The target is a TlpA family protein disulfide reductase from Alicyclobacillus.

Target sequence: MRQGRWLAAALAAVLLTAGCGVSQGGASNSAGEANRSADAGTNAATASAPSAIAVPGHPAPAFTLTNLQTGQSVSLSQLLGSKPIILNVWASWCQPCNAETPDLVHAAQQYGQQVQFVGVNLTSLDSADKAKAFVAKYHVPYTVLSDAKGTFYDTYGITAVPTTYVISPKGIVVAVHTGQIVSQQAVTAIVKEAMSAT

Starting minibinder sequence: DEIDKEVRRYIRRFERILDYLTNNKPSKSKYKEILKIVELHYEKFLKELGKEASKEDVIYVKTLVITITIIIKIKLA

Modelled complex:
């Protein structure tokens, strides 16, 4: 029953956080696996949503989002083409997102002919006004999309920001980089990873 | 029915985060960002669904959020 799995999952998680090693970990039963049965808790979500998570080697989940500045609808299929995509997921309140953005902007100015940079603001957890202020603050030169309904958050399985996806020209996820990209050298390495994608 | 659908969206979000924390050891910076996401989602859940959701679902969501919060605060300590 779903309720039984939920209660057991919560109890197992608490025991695991006590994490003293001698605790009765995994043996409690399968309840600690909130998504252990891939289809158990989200069958309706699988039917109503595209691919559940963006995973390297698999197609990037489809999306249709609003361009933050123009209000126009933009889909992943419209972005795909001759260039790989670097998709940077962020929020204005996120300090590591702020910290990495100058390096991303510099790379976009330098490599924009070879790689398409796209930002996704988690607008359902932010605001359009704060997102626009962020774009203005850093002079972001590339398209920024707005996830006002949280559907991108759900379909991409976002757990933290920033998260950066490398997507091949044909729409395959090449890599997922979680957390701050800590230097311009690190951004350049991701750009070269993208340029090697087919 | 629409209420139940939206409640399940929030439950899936929290369960996904809990599963991530169970299977990974992120940096301290990443724990702080996850905690902020959890807090923002819980605030929206209470505001939008708190009085419409069943008592059982509200208790379960609160349990998930408390569990996630304890895990993160232990790691940040």
């Amino acid at each position: 029953m779903r309720q039984g799995r939920w209660l057991a999952a919560a109890l197992a998680a608490v025991l695991l956080t006590a994490g003293c090693g001698v605790s009765q970990g995994g043996a409690s039963n399968s309840a600690g696996e909130a998504n252990r049965s891939a289809d158990a808790g989200t069958n309706a979500a699988t039917a109503s949503a595209p691919s559940a998570i963006a995973v390297p080697g698999h197609p990037a989940p489809a999306f249709t989002l609003t361009n933050l500045q123009t209000g126009q609808s933009v889909s992943l299929s419209q972005l795909l083409g001759s260039k790989p995509i670097i998709l940077n997921v962020w929020a204005s309140w996120c300090q590591p997102c702020n910290a990495e953005t100058p390096d991303l902007v510099h790379a976009a100015q330098q490599y924009g002919q070879q790689v398409q940079f796209v930002g996704v603001n988690l607008t359902s957890l932010d605001s359009a006004d704060k997102a626009k202020a962020f774009v203005a603050k850093y002079h972001v030169p590339y398209t920024v999309l707005s996830d006002a309904k949280g559907t991108f958050y759900d379909t991409y399985g976002i757990t933290a920001v920033p998260t950066t996806y490398v997507i091949s020209p044909k729409g395959i996820v090449v890599a997922v980089h979680t957390g701050q990209i800590v230097s311009q050298q690190a951004v350049t390495a991701i750009v070269k990873e993208a340029m090697s994608a087919t | 029915d629409e209420i139940d659908k939206e409640v399940r969206r929030y439950i899936r979000r929290f369960e996904r985060i809990l599963d991530y924390l169970t299977n990974n050891k992120p940096s301290k910076s990443k724990y702080k960002e996850i905690l902020k996401i959890v807090e923002l989602h819980y605030e929206k859940f209470l505001k939008e669904l708190g009085k419409e959701a069943s008592k059982e679902d509200v208790i379960y969501v609160k349990t998930l959020v408390i569990t996630i919060t304890i895990i993160i605060k232990i790691k940040l300590a």

All structures and effects on binding described here come from computation, not experiment.

The first candidate, Y20->F, is predicted to be neutral. On the binder's first helix, tyrosine and phenylalanine both rest against target T159, although the pose shifts. The hydroxyl therefore appears dispensable. The starting design remains the parent, the best design so far and the one on which the next candidate is built.

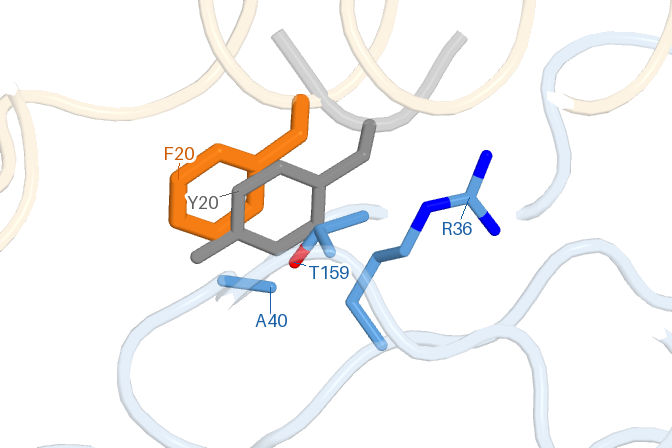
Y20->F beside target R36, A40 and T159, with the old side chain gray, the new one orange and target residues blue. The close-ups each come from a single predicted structure, whose polar contacts are dashed; the discussion ignores those that don't recur across predictions.

R12->M, also on the first helix, is predicted to destabilize the complex severely. Binder R12 has no persistent partner on the target, yet the methionine variant cannot be placed with confidence. Direct contacts do not explain this result, and the arginine stays.

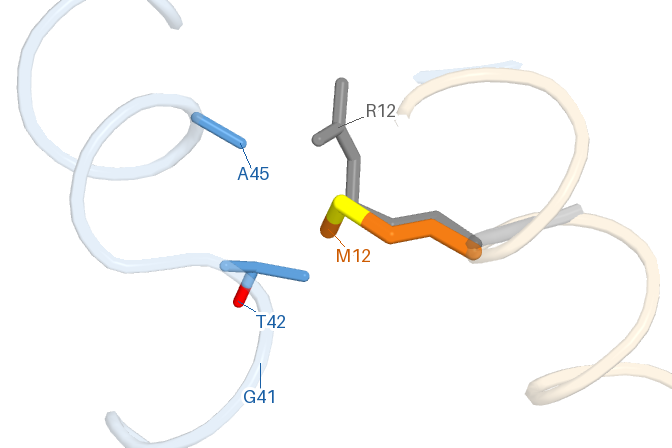
R12->M laid onto the parent's pose, near target G41, T42 and A45.

On the second helix, L40->K is predicted to be highly damaging. The parent's leucine lies against target W93 and L125, whereas the lysine variant has no reliable pose. A charged amine is probably a poor fit for this hydrophobic patch, where it would give up water without adequate compensation.

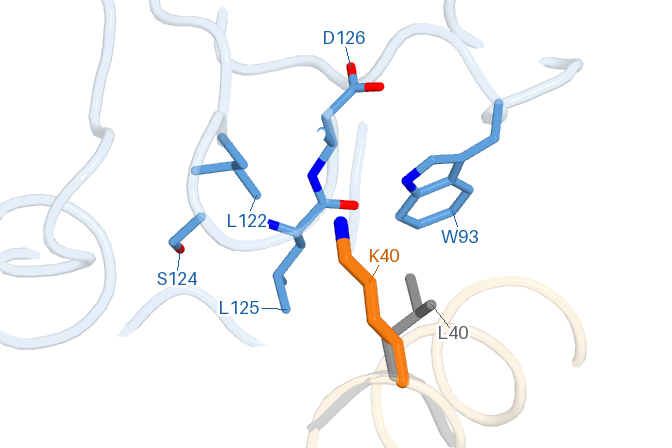
L40->K laid onto the parent's pose, with target W93, L122, S124, L125 and D126.

Together, Y20->F, E33->Q and E56->D are predicted to stabilize the complex, and all three pass into a new parent with a different pose. On the second helix, binder E33 lay against target P96; Q33 instead meets W93, A160 and V161 and hydrogen bonds to the V161 backbone. Binder F20 keeps its contact with target T159, while position 56, on the third helix, loses a glancing contact with target Q3. A neutral amide may suit the largely nonpolar surroundings of position 33 better than a carboxylate, but no candidate isolates that mutation, so the gain belongs to the combination.

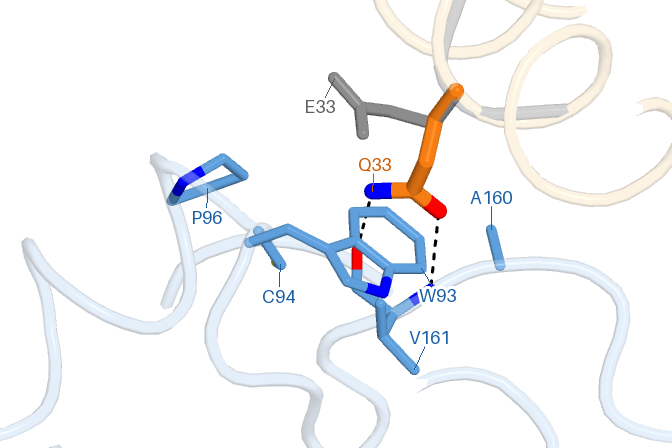
E33->Q with target W93, C94, P96, A160 and V161, the old binder laid onto the new pose.

The prediction for R9->Y is deleterious. From the first helix, binder R9 forms a salt bridge with target D154 and a hydrogen bond to the backbone of K149. The uncharged tyrosine holds neither. Binder R13 takes over the backbone bond as the pose shifts, apparently without making up the loss.

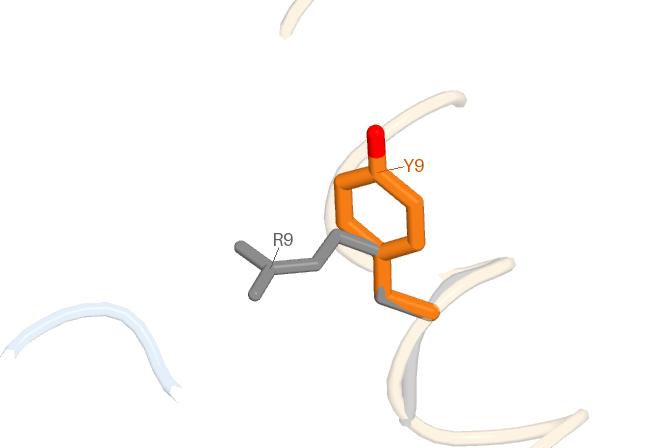
R9->Y, with the old binder laid onto the new pose.

A candidate combining R9->H, I37->L and K47->Q is predicted to be strongly destabilizing. Binder H9 only grazes target D154, losing both polar links of the arginine. On the second helix, L37 keeps target W93 but exchanges L125 and Y153 for A160, and position 47 has no lasting contact in either form. Binder R16 also moves its backbone hydrogen bond from target I158 to D154. Lost charge pairing and altered hydrophobic fit are both plausible causes, and they cannot be separated here.

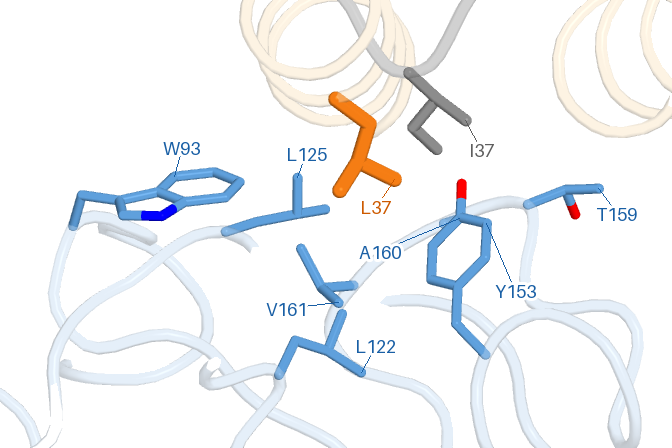
I37->L among target W93, L122, L125, Y153, T159, A160 and V161.

K44->E is predicted to be damaging. The lysine, on the binder's second helix, leans on target S124, which glutamate scarcely reaches in the shifted pose. Either the shorter side chain or the reversed charge could be responsible.

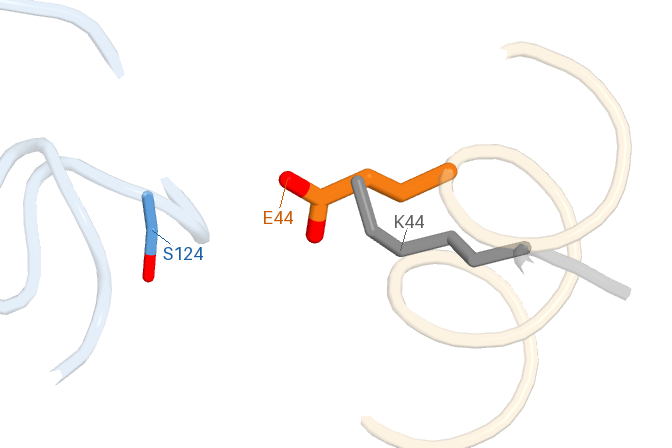
K44->E next to target S124.

For R16->D, on the first helix, the predicted effect is severely deleterious. Binder R16 lies against target G157 and hydrogen bonds to the backbone of I158, while aspartate sustains no contact. It is much shorter and cannot donate a hydrogen bond from its side chain, which probably leaves this target loop unengaged.

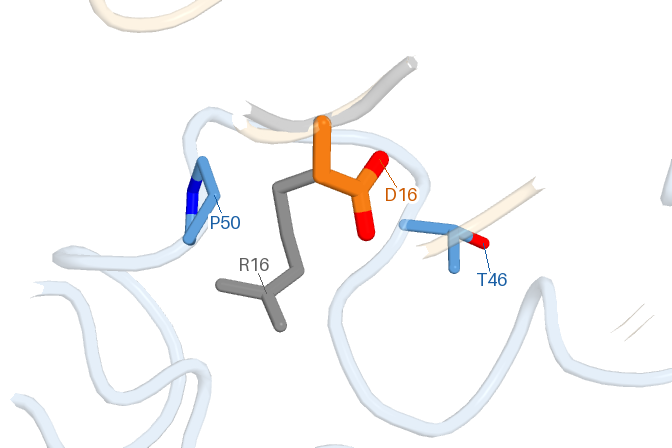
R16->D with target T46 and P50, the old binder laid onto the new pose.

R16->M is predicted to destabilize the complex greatly, and no dependable pose emerges. Methionine is long and flexible enough to imitate the arginine's packing against target G157, but it cannot reproduce the bond to I158. Length alone seems insufficient.

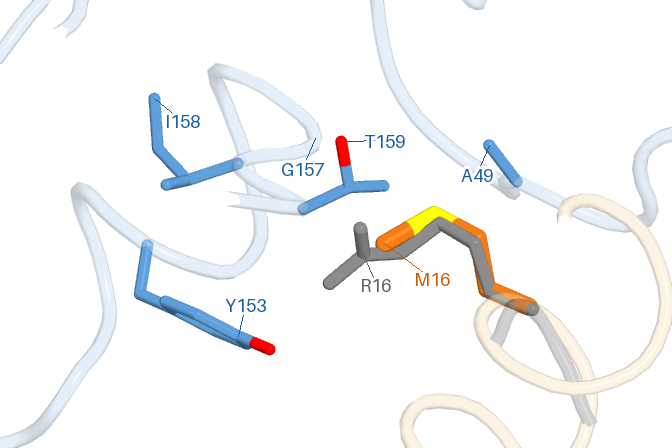
R16->M laid onto the parent's pose, with target A49, Y153, G157, I158 and T159.

R16->F is predicted to be very damaging as well, again leaving the binder's placement uncertain. An aromatic ring offers a flat surface, as the guanidinium group does, but no charge or hydrogen bond donor. This suggests that the target loop favors a polar partner, and the parent keeps its arginine.

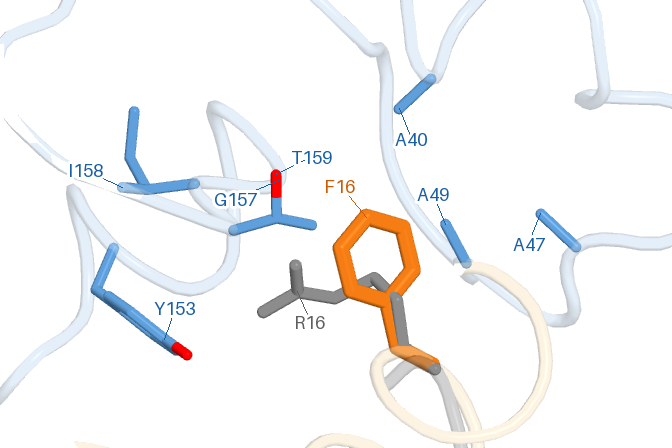
R16->F laid onto the parent's pose, with target residues including Y153, G157, I158 and T159.

The combination of R9->K, E43->A and I66->V is predicted to be deleterious. Despite its positive charge, binder K9 retains neither link to target K149 and D154. Binder positions 43 and 66, on the second and third helices, make no stable target contact before or after. The loss at position 9 echoes the tyrosine result, although the other mutations may contribute.

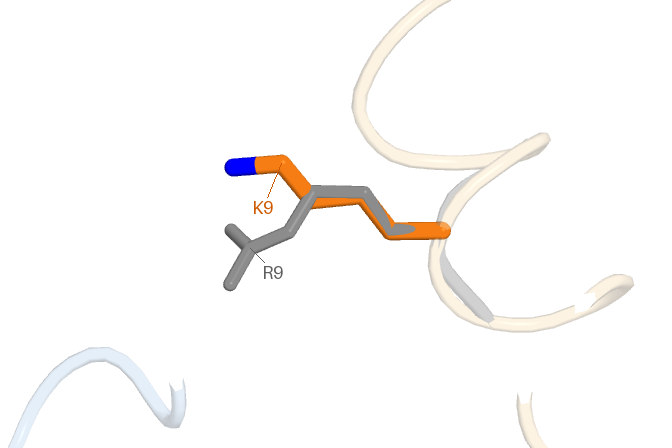
R9->K, with the old binder laid onto the new pose.

I34->T is predicted to be advantageous and is carried forward. The isoleucine, on the second helix, only brushes target T159, whereas threonine hydrogen bonds to that residue's backbone. A small hydroxyl-bearing side chain probably suits this accessible main chain better than a hydrocarbon. As the pose adjusts, binder I17 meets target T159, binder K30 moves from target A160 to T178, and binder R16 loses its bond to target I158, so the benefit may reflect more than one new bond.

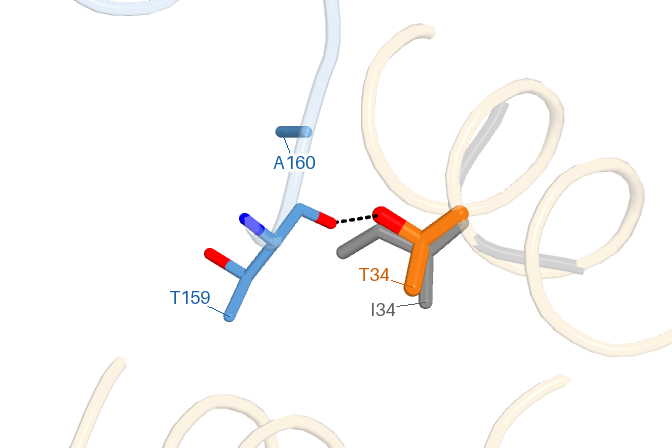
I34->T with target T159 and A160, the old binder laid onto the new pose.

R8->E is predicted to be tolerated, with no gain over the parent. Binder R8, on the first helix, has no regular target contact; the glutamate forms a salt bridge with target R5, as does binder D57. These pairs may only repay the cost of displacing water, and the mutation is not retained.

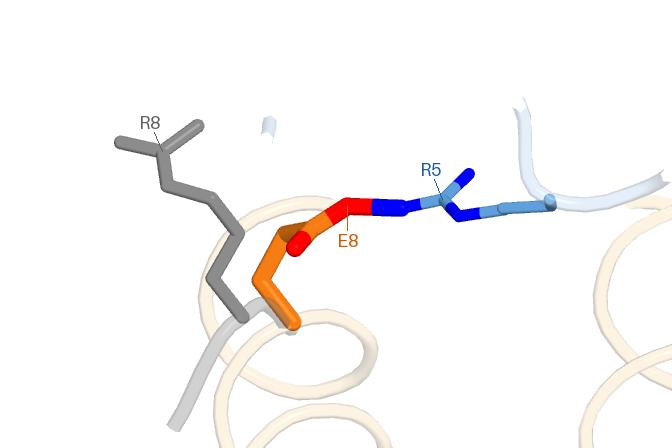
R8->E beside target R5.

A neutral outcome is predicted for S29->F, leaving the parent unchanged. The serine, on the second helix, makes marginal contact with target P96, and phenylalanine finds no steady partner. The larger ring thus seems to add no useful packing.

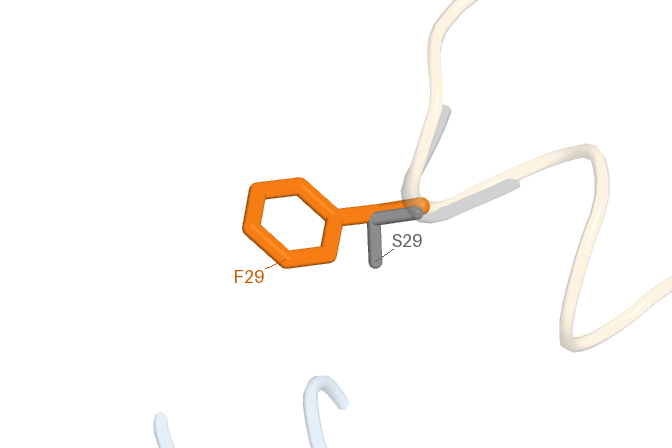
S29->F, with the old binder laid onto the new pose.

R16->K is predicted to destabilize the complex. In this parent, binder R16 hydrogen bonds to the backbone of target D154 and rests on G157; lysine merely skims both. The shifted pose gains hydrogen bonds from binder Q33 and H41 to target V161 and Y153, respectively, but loses those between binder K30 and target T178. Positive charge appears to replace only part of what arginine offers, with its longer reach and multiple donors.

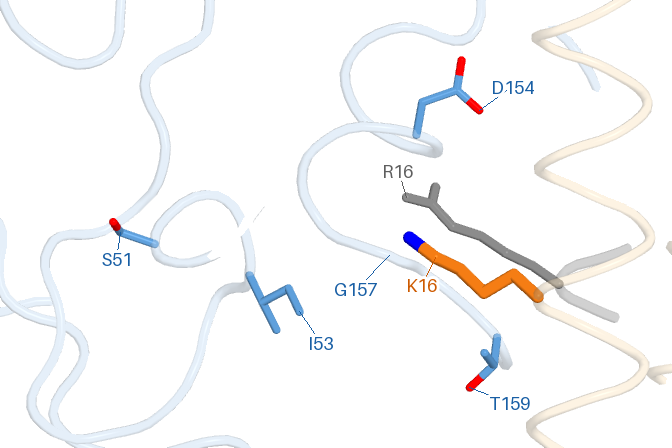
R16->K with target S51, I53, D154, G157 and T159.

K30->V is predicted to be beneficial, and this candidate becomes the parent. The lysine, on the second helix, hydrogen bonds to the backbone and side chain of target T178 and lies against T178 and G179. Valine keeps only the packing with T178, so the contacts alone do not explain the gain. A compact side chain may cost less to immobilize and desolvate than a long, charged one.

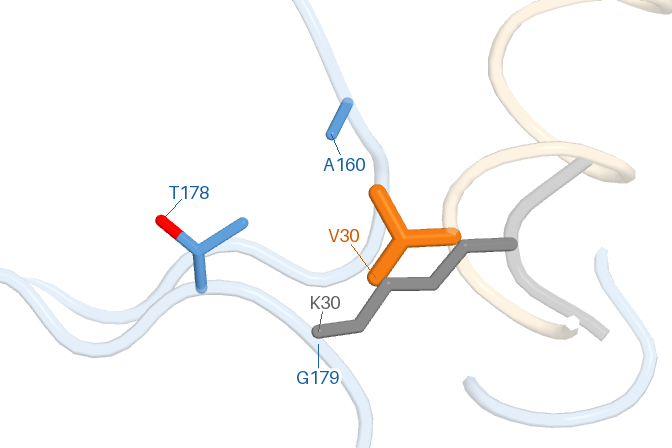
K30->V near target A160, T178 and G179.

K36->I is predicted to neither stabilize nor destabilize the complex, and is not kept. Both side chains reach from the second helix to target W93. The hydrocarbon portion of lysine presumably serves the indole ring about as well as isoleucine does.

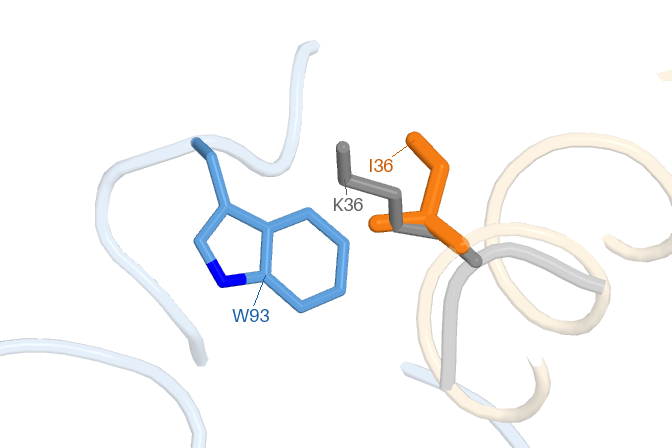
K36->I beside target W93.

Introduced together, R9->G, F20->K and Q33->L are predicted to be severely damaging, with no trustworthy pose. In the parent, these binder positions engage target K149 and D154, T159, and C94 and P96, respectively. Glycine removes a salt-bridging side chain and may loosen the helix, lysine replaces a ring with a charge, and leucine removes an amide. Their individual shares are unknown.

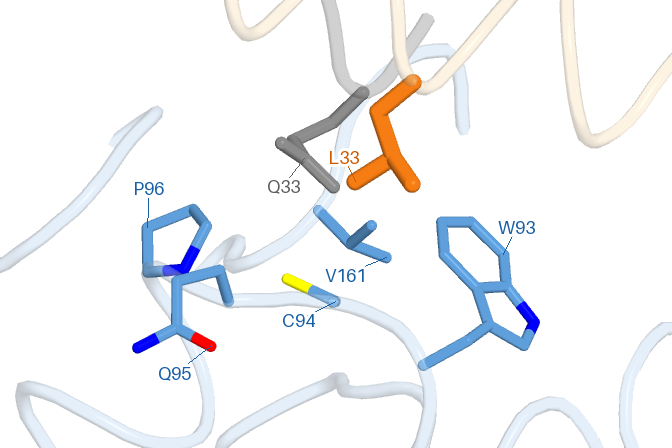
Q33->L laid onto the parent's pose, with target W93, C94, Q95, P96 and V161.

The best design overall carries Y20->F, K30->V, E33->Q, I34->T and E56->D. It is predicted to form a far more favorable complex than the starting design, with a confidently modelled interface.

Final sequence: DEIDKEVRRYIRRFERILDFLTNNKPSKSVYKQTLKIVELHYEKFLKELGKEASKDDVIYVKTLVITITIIIKIKLA

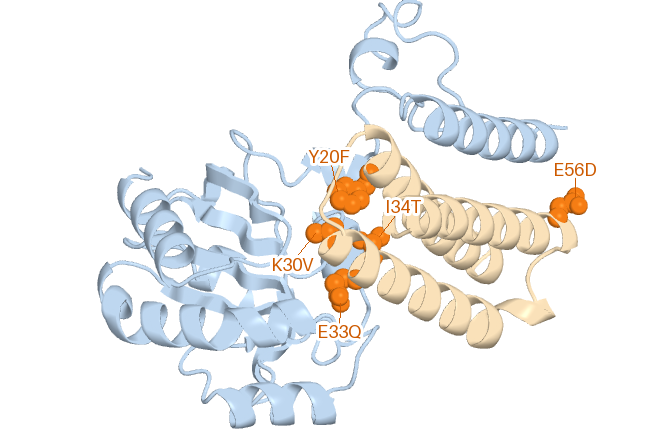
The whole final complex, with the target pale blue, the binder pale orange and side chains that differ from the start as orange spheres.

The predictions favor a binder that engages this target with two chemically distinct helices. On the first, R9 and R13 pair with target D154, while R9 and R16 hydrogen bond to the target backbone at K149 and D154. Arginine is preferred over every alternative tried at position 16, and probably at position 9. Binder I17 and an aromatic residue at position 20 cover target T159.

On the second helix, binder I37, L40 and H41 occupy the hydrophobic patch of target W93, L125 and Y153, with either lysine or isoleucine at binder position 36 against W93. The models also favor a compact valine at position 30 against target T178 and a threonine at position 34 that bonds to the backbone of target T159. Binder Q33 ends up against target C94 and P96, though its own contribution is untested. The predictions argue against placing lysine at binder position 40, reversing the charge at 44, or replacing R12 with methionine, even though that arginine has no steady target contact.